# Design review: a minibinder for RNA 2',3'-cyclic phosphodiesterase

The target was RNA 2',3'-cyclic phosphodiesterase from Candidatus Aerophobetes.

Target sequence: MRIFIAVELPESVRERLGQLQGKLKGTENRIRWVDPSLIHLTMKFLGEVEEKNLEKVIQIARNAAGRFSVFKMKIGRMGVFPSFSSPRVIWVGIEEGKDKLETLAAELEEKLGQEGFSRSSRKWTSHLTLARVKVLKAREGLKALLLQYCKEVEGIEVKVESLSVIKSELTPQGAIYSILERIPLQNVNRN

Starting binder: MLRYKELSAEARWYVAHIDDVYANPQISGDRAQLKEIRDLERKLIKVLRAHGELSEEVLAEVL

A model of the two together, with the target as the first chain:
């Protein structure tokens, strides 16, 4: 089964991101947009995981979450990967809380790697994927467009309260996400 | 001209797979992830050809 670990977004935040996507669709049509209901913050993508190994993944996620208290993050500015000269992914970044997210992602990477799961060769970066770029013919002006519209979502606060272990099931209509385990971070009651 | 919704279920499955890889990047420019995307794109082209759905317009729509 395809498995990833993520921070879920509230429905209200996904709705705001969907409204942003709607405005961008009207001005740019060479882009394949992520279904708003699927937008999330990936902490670790595991790919195919055998069912017998699922409990190990869940336990590692529990241990990592147990080291962190609930915190806030803020949605930041829009960007692209790998670069504006050759964009492939359009994303929204995290400004406040990104250092805590990076530390949590690094712990997941290390603990999963110790158990034989694939390690990434590059540093994890906090981002919310909005789209992939299909054809680059209109990439001139893309940066200006994203700077104009990112103000629609910049500064939105999200409470990071849990890690979710998610199964991605691929269908011709797109991915279906099923939450296999929702693991709370330490709440404000430290006892 | 065929649109994404009119493509075969098998072709749309590969498009969904490519979309899902892009939606869950751990690192932009990761060599293993780029290879996975290229392998999926090659398989999608093969499936499109097998169903008589391969054209420049379809490739622009889904890739």
């Amino acid at each position: 089964m395809r498995i990833f670990i993520a921070v879920e977004l509230p429905e209200s935040v996904r709705e705001r991101l969907g409204q942003l996507q709607g405005k961008l669709k009207g001005t740019e049509n060479r882009i394949r947009w992520v279904d708003p209901s699927l937008i999330h913050l990936t902490m670790k993508f595991l790919g195919e995981v055998e069912e017998k190994n699922l409990e190990k993944v869940i336990q590692i996620a529990r241990n990592a979450a147990g080291r962190f208290s609930v915190f806030k993050m803020k949605i930041g500015r829009m960007g692209v990967f790998p670069s504006f000269s050759s964009p492939r992914v359009i994303w929204v970044g995290i400004e406040e809380g990104k250092d805590k997210l990076e530390t949590l992602a690094a712990e997941l990477e290390e603990k999963l790697g110790q158990e034989g799961f694939s390690r990434s060769s590059r540093k994890w970066t906090s981002h919310l994927t909005l789209a992939r770029v299909k054809v680059l013919k209109a990439r001139e002006g893309l940066k200006a467009l994203l700077l104009q519209y990112c103000k629609e979502v910049e500064g939105i606060e999200v409470k990071v309260e849990s890690l979710s272990v998610i199964k991605s099931e691929l269908t011709p209509q797109g991915a279906i996400y099923s939450i296999l385990e929702r693991i709370p971070l330490q709440n404000v009651n430290r006892n | 001209m065929l649109r994404y919704k009119e493509l075969s279920a098998e072709a749309r499955w590969y498009v969904a797979h490519i979309d899902d890889v892009y939606a869950n990047p751990q690192i932009s420019g990761d060599r293993a992830q780029l290879k996975e995307i290229r392998d999926l794109e090659r398989k999608l082209i093969k499936v499109l050809r097998a169903h008589g759905e391969l054209s420049e317009e379809v490739l622009a729509e889904v890739l």

All structures and outcomes here are model predictions, untested by experiment.

## Round 1: Y4F and N24H

Y4F with N24H ranked better than the start and became the baseline. In the binder's opening loop, F4 lacked the hydroxyl that had hydrogen-bonded to the backbone of target P172. In helix 1, H24 kept asparagine's packing against target F4 and F45 and its hydrogen bonds to H40 and T42, though not to Y177. A polar ring plausibly suited this mixed aromatic and polar site, but the contacts did not explain the gain.

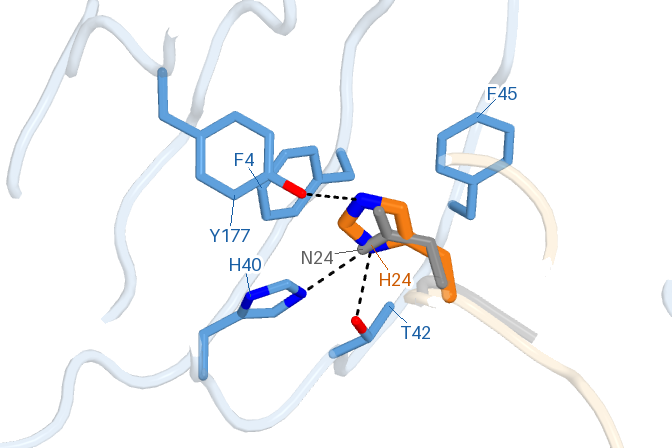
N24H beside target F4, H40, T42, F45 and Y177, with the old side chain gray, the new one orange and target residues blue. These views use one predicted model apiece and draw its polar contacts as dashes; some don't hold up in repeat predictions, and the text doesn't count them.

## Round 2: I18H and P25H

I18H with P25H gave a predicted loss, so the baseline stood. In helix 1, I18 had grazed target R132, whereas H18 hydrogen-bonded to K134. Loop position 25 traded packing against target H127 for a backbone hydrogen bond to R122. The binder shifted, and new contacts elsewhere apparently failed to offset helix 1's lost packing against target L170, T171 and P172.

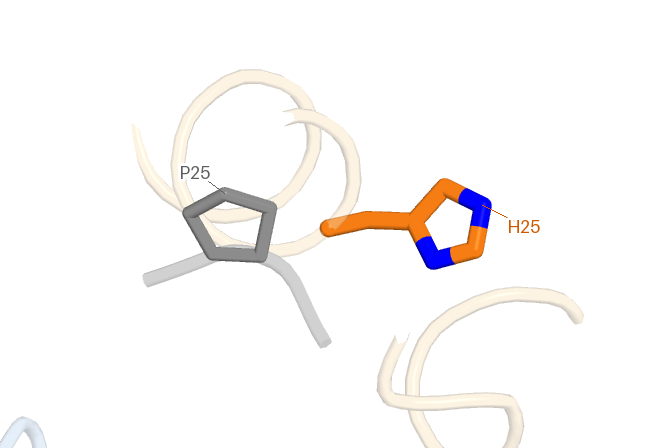
P25H, with the old binder laid onto the new pose.

## Round 3: I27G and S28G

The loop edits I27G and S28G were predicted to be advantageous and were kept. I27 had lacked a stable contact, and G27 only brushed the target. G28 gave up serine's packing against target F81 and P82 and its backbone hydrogen bond to R122. Binder D30, however, gained a hydrogen bond to target S121, so the flexible glycines may have let the loop settle more favorably.

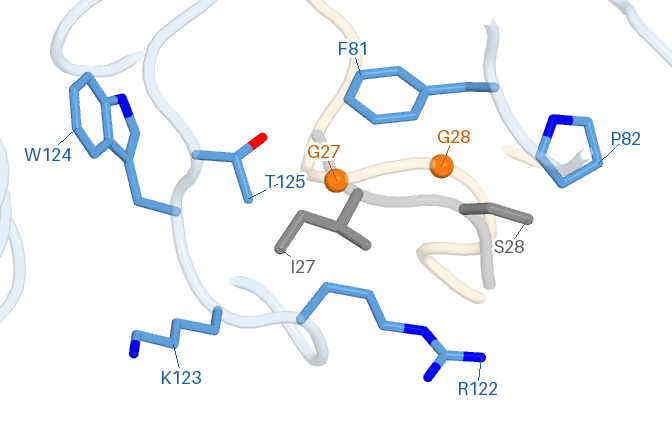
I27G and S28G near target F81, P82, R122, K123 and T125.

## Round 4: V15D and A23S

V15D with A23S, both in helix 1, ranked far worse and was dropped. V15 had lain at the fringe of target R32 and R132, and the A23 backbone had hydrogen-bonded to target T129. The variant could not be placed reliably, leaving no new contacts to interpret. Added polarity may have disturbed the helix or its fit.

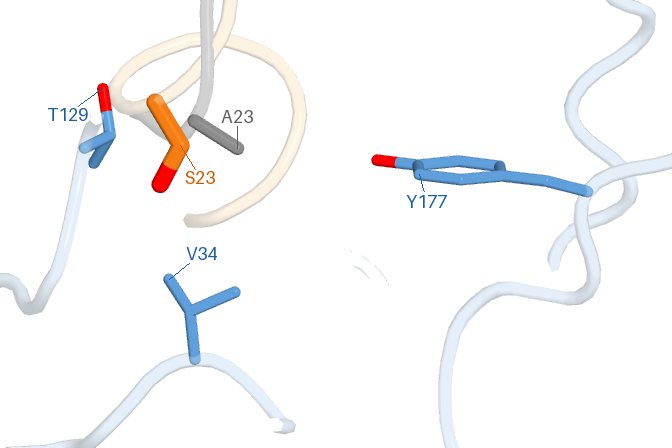
A23S laid onto the earlier design's pose, near target V34, T129 and Y177.

## Round 5: P25L and G27I

P25L and G27I brought a predicted gain and entered the baseline. P25 had rested against target F81, V89 and H127. L25 kept the F81 contact and made a backbone hydrogen bond to H127, perhaps helped by the amide hydrogen that proline lacks. Where G27 had made only glancing contact, the restored isoleucine packed against target W91, T125 and H127. Since I27 had lacked a stable contact before round 3, its usefulness probably depended on the surrounding loop.

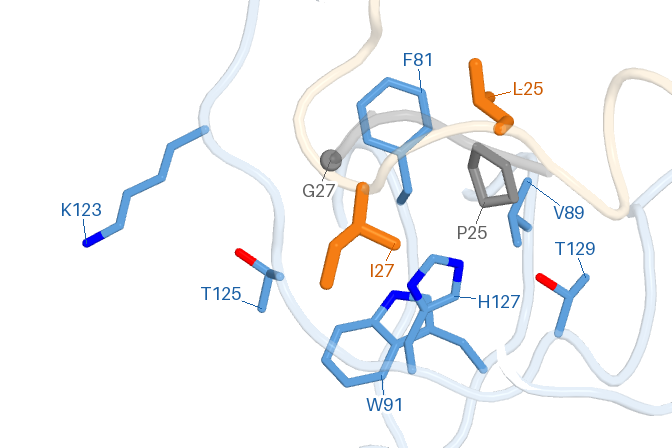
P25L and G27I among target F81, V89, W91, T125 and H127.

## Round 6: H24N and Q26P

H24N with Q26P was predicted to be tolerated, ranking about level with the baseline, and was not adopted. Like histidine, N24 packed against target F4 and F45 and hydrogen-bonded to H40; it also bonded to T42. Loop position 26 moved its packing from target W124 to R122. Either residue seemed workable at 24, although the edits could have offset each other.

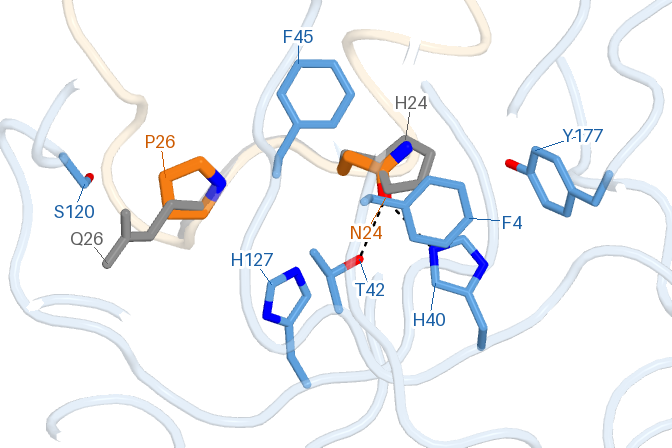
H24N and Q26P with target F4, H40, T42, F45 and H127.

## Round 7: D20T and D30Q

A large predicted loss followed D20T with D30Q, and neither was kept. In helix 1, D20 had formed a salt bridge with target R2 and hydrogen bonds to S168 and Y177; neutral T20 retained only the packing against L170. In the loop, Q30 still engaged target S120 but lost aspartate's bonds to S121. Binder R12, H17 and H24 also lost hydrogen bonds, suggesting that one or both carboxylates helped seat the wider interface.

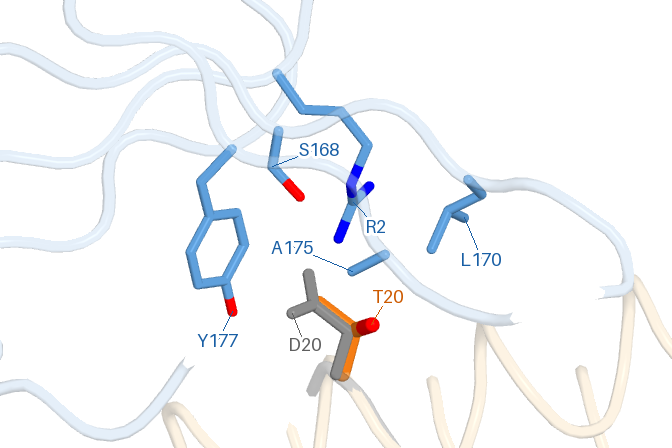
D20T beside target R2, S168, L170 and Y177.

## Round 8: E36Q and E61K

E36Q with E61K ranked about the same, leaving the baseline in place. Q36, in helix 2, lost a salt bridge to target R2. K61, in helix 3, lost one to target K134 but kept its backbone hydrogen bond there. These salt bridges appeared dispensable, possibly because water competes well for such charges.

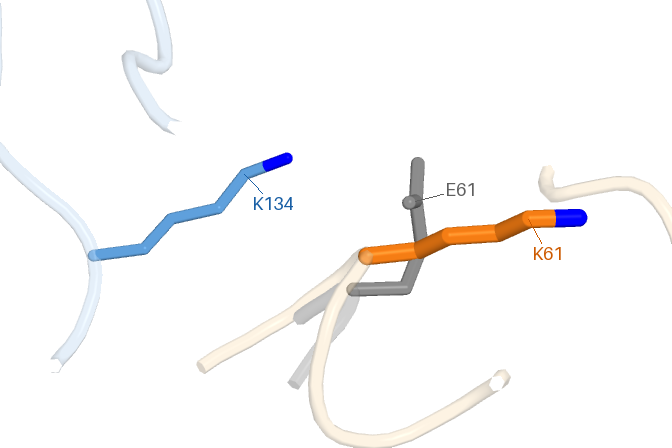
E61K beside target K134.

## Round 9: D20M and D30Y

D20M with D30Y was predicted to be severely damaging and was discarded. M20 lay against target R2 and L170 without aspartate's salt bridge or hydrogen bonds. Y30 left target S120 and S121 for F81. Nonpolar packing seemed a poor substitute for the polar networks, though neither edit could be blamed alone.

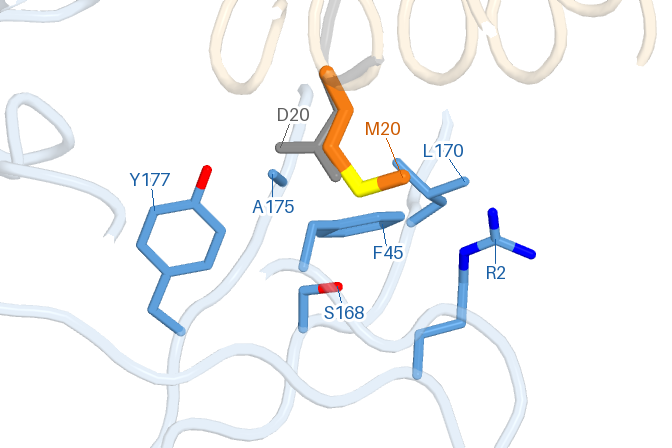
D20M near target R2, S168, L170 and Y177.

## Round 10: D30L and L63V

D30L with L63V ranked far worse and was not retained. Leucine could not supply the side-chain hydrogen bonds that D30 had made to target S120 and S121. The binder's terminal L63 had only skimmed target R132, V133 and K134. With no dependable placement for the variant, the cause remained uncertain.

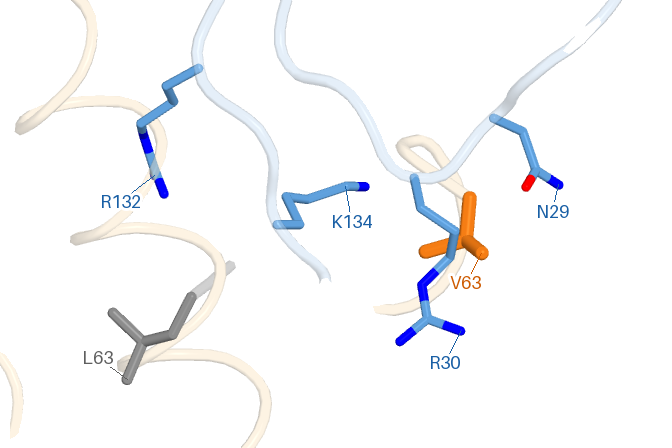
L63V laid onto the earlier design's pose, near target N29, R30, R132 and K134.

## Round 11: R31A and L40A

R31A and L40A, both in helix 2, ranked better and were carried forward. A31 lost arginine's packing against target S121 but preserved the backbone hydrogen bond. Position 40 had no lasting target contact before or after. The contacts did not account for the gain; alanine's helix preference, or less positive charge near a basic target loop, might have helped.

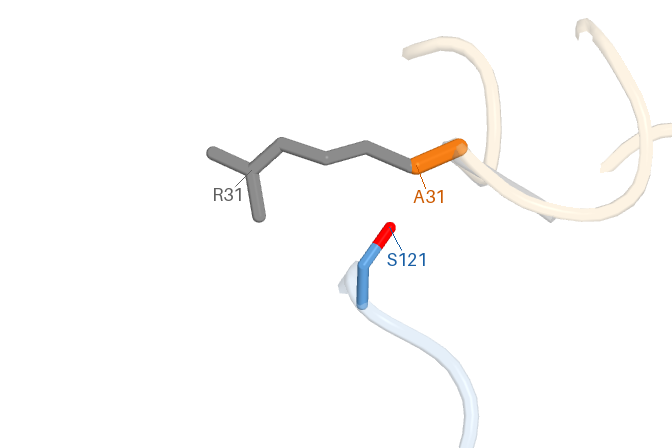
R31A beside target S121.

## Round 12: G29L and D30K

The loop edits G29L and D30K produced a large predicted loss and were set aside. L29 lost glycine's backbone hydrogen bond to target R122, K30 let go of S120 and S121, and binder A31 also lost its bond to S121. Extra bulk may have distorted the turn, while lysine may have been unwelcome near target R122 and K123.

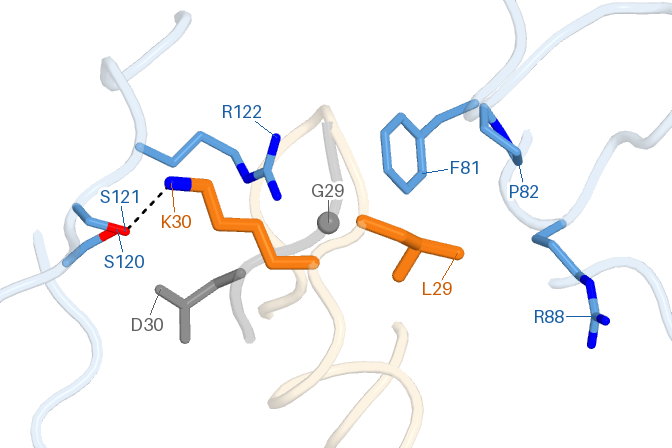
G29L and D30K near target F81, S120, S121 and R122.

## Round 13: A9Y and D30S

A9Y with D30S ranked worse, and the baseline held. In helix 1, Y9 packed against target P172 as alanine had. S30 maintained none of aspartate's contacts with target S120 and S121, and binder A31 lost its backbone bond. Serine, although polar, was perhaps too short to serve here.

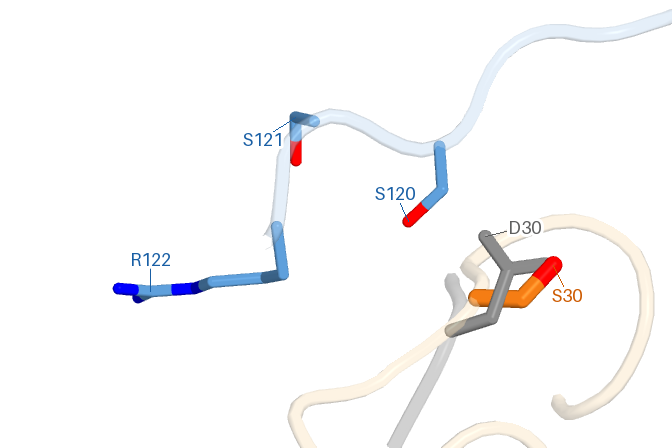
D30S with target S120, S121 and R122.

## Round 14: W13Y and D30L

W13Y with D30L was predicted to be damaging and was left out. In helix 1, Y13 preserved packing against target L170 and T171 but lost tryptophan's hydrogen bond to the L170 backbone. L30 rested against target S120 without hydrogen bonding, and binder G29 and A31 lost their backbone bonds. The loss was smaller than with D30L in round 10, so the partner edit or the baseline probably mattered too.

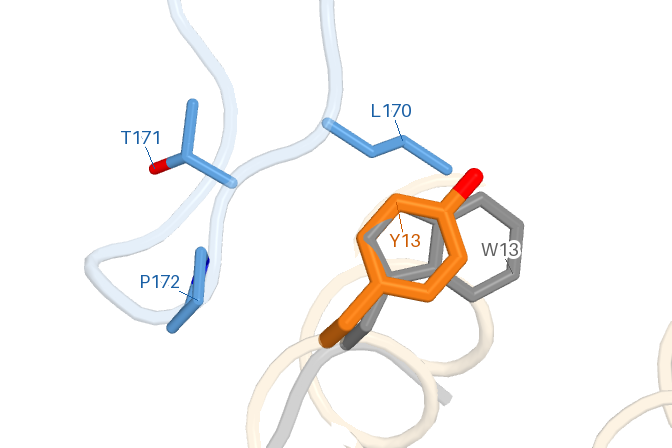
W13Y against target L170, T171 and P172.

## Round 15: D30E and E41F

D30E with E41F gave a predicted loss and was not adopted. E30 reproduced aspartate's contacts with target S120 and S121, yet binder A31 lost its bond to S121, perhaps displaced by the longer side chain. In helix 2, F41 lost glutamate's faint contact with target R88, and binder E61 lost its salt bridge. Either edit could have been responsible.

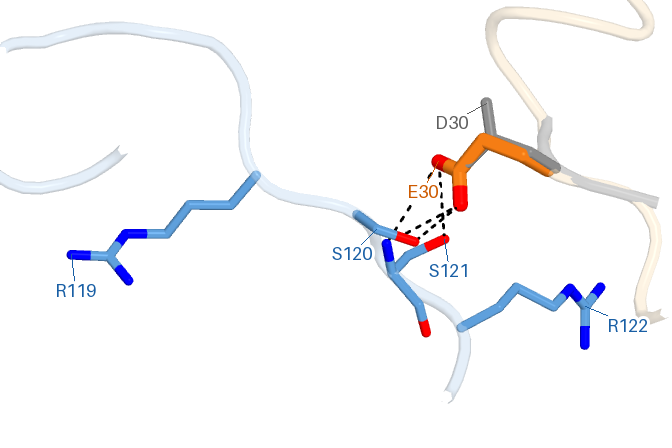
D30E beside target R119, S120, S121 and R122.

## Round 16: D19P and E61Q

D19P with E61Q ranked far worse and was dropped. D19 had formed salt bridges with target R32 and R132, and E61 with K134; the variant had no trustworthy placement. Because losing E61's salt bridge had been tolerated in round 8, D19P was the likelier cause, removing a charge and probably disrupting helix 1.

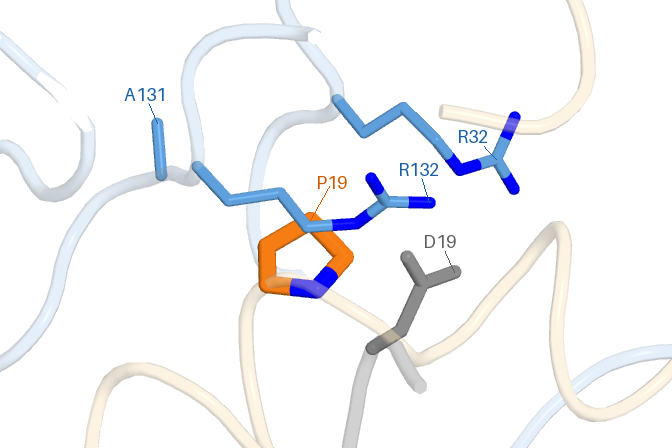
D19P laid onto the earlier design's pose, near target R32, A131 and R132.

## Round 17: V21R and V62I

V21R with V62I was predicted to be damaging, so neither was kept. In helix 1, V21 had just reached target R2; R21 packed against F45 but brought a positive charge close to R2, which lost its hydrogen bond with binder H17. In helix 3, I62 preserved valine's backbone bond to target R132. Charge repulsion was therefore the more plausible explanation.

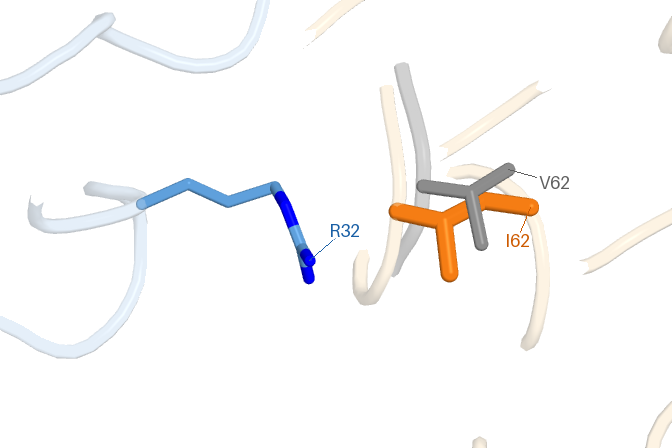
V62I near target R32.

## The resulting design and what the predictions favored

The round 11 design was the best overall, ranking far better than the start with a confidently predicted interface. It carried Y4F, N24H, P25L, S28G, R31A and L40A.

Final binder: MLRFKELSAEARWYVAHIDDVYAHLQIGGDAAQLKEIRDAERKLIKVLRAHGELSEEVLAEVL

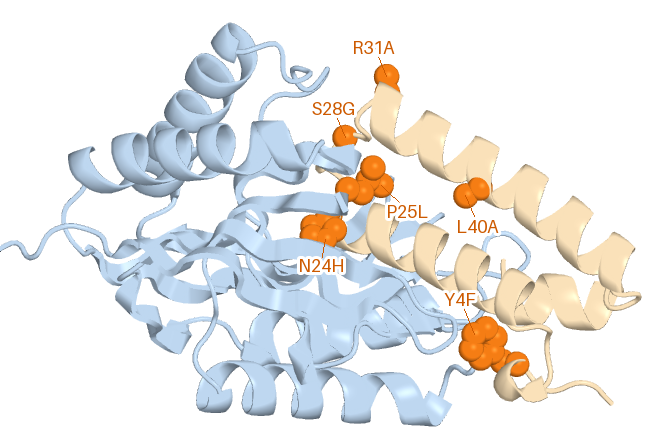
The final complex, with the target pale blue, the binder pale orange and side chains that differ from the start as orange spheres.

The predictions favored a helix 1 presenting carboxylates to the target's arginines: D19 toward R32 and R132, and D20 toward R2 and the nearby S168 and Y177 hydroxyls. Aromatics flanked them, with W13 against target L170 and T171, and Y22 against R88, V89 and R132. Position 24 suited histidine or asparagine, able to pack while hydrogen-bonding to target H40.

In the binder's loop, the favored arrangement was hydrophobic L25 and I27 against target F81 and W91 respectively, glycines at 28 and 29 bonding to target R122, and D30 engaging S120 and S121, followed by a small A31. Every variant replacing D30 ranked worse or far worse, although each carried a second edit. The binder's C-terminus made backbone bonds to target R132, K134 and V135, while the salt bridges of E36 and E61 appeared optional.

With the caution that edits always came in pairs, the predictions argued against replacing D19, D20 or D30, adding proline within helix 1, making positions 15 and 23 polar together, enlarging G29, or placing positive charge beside target R2.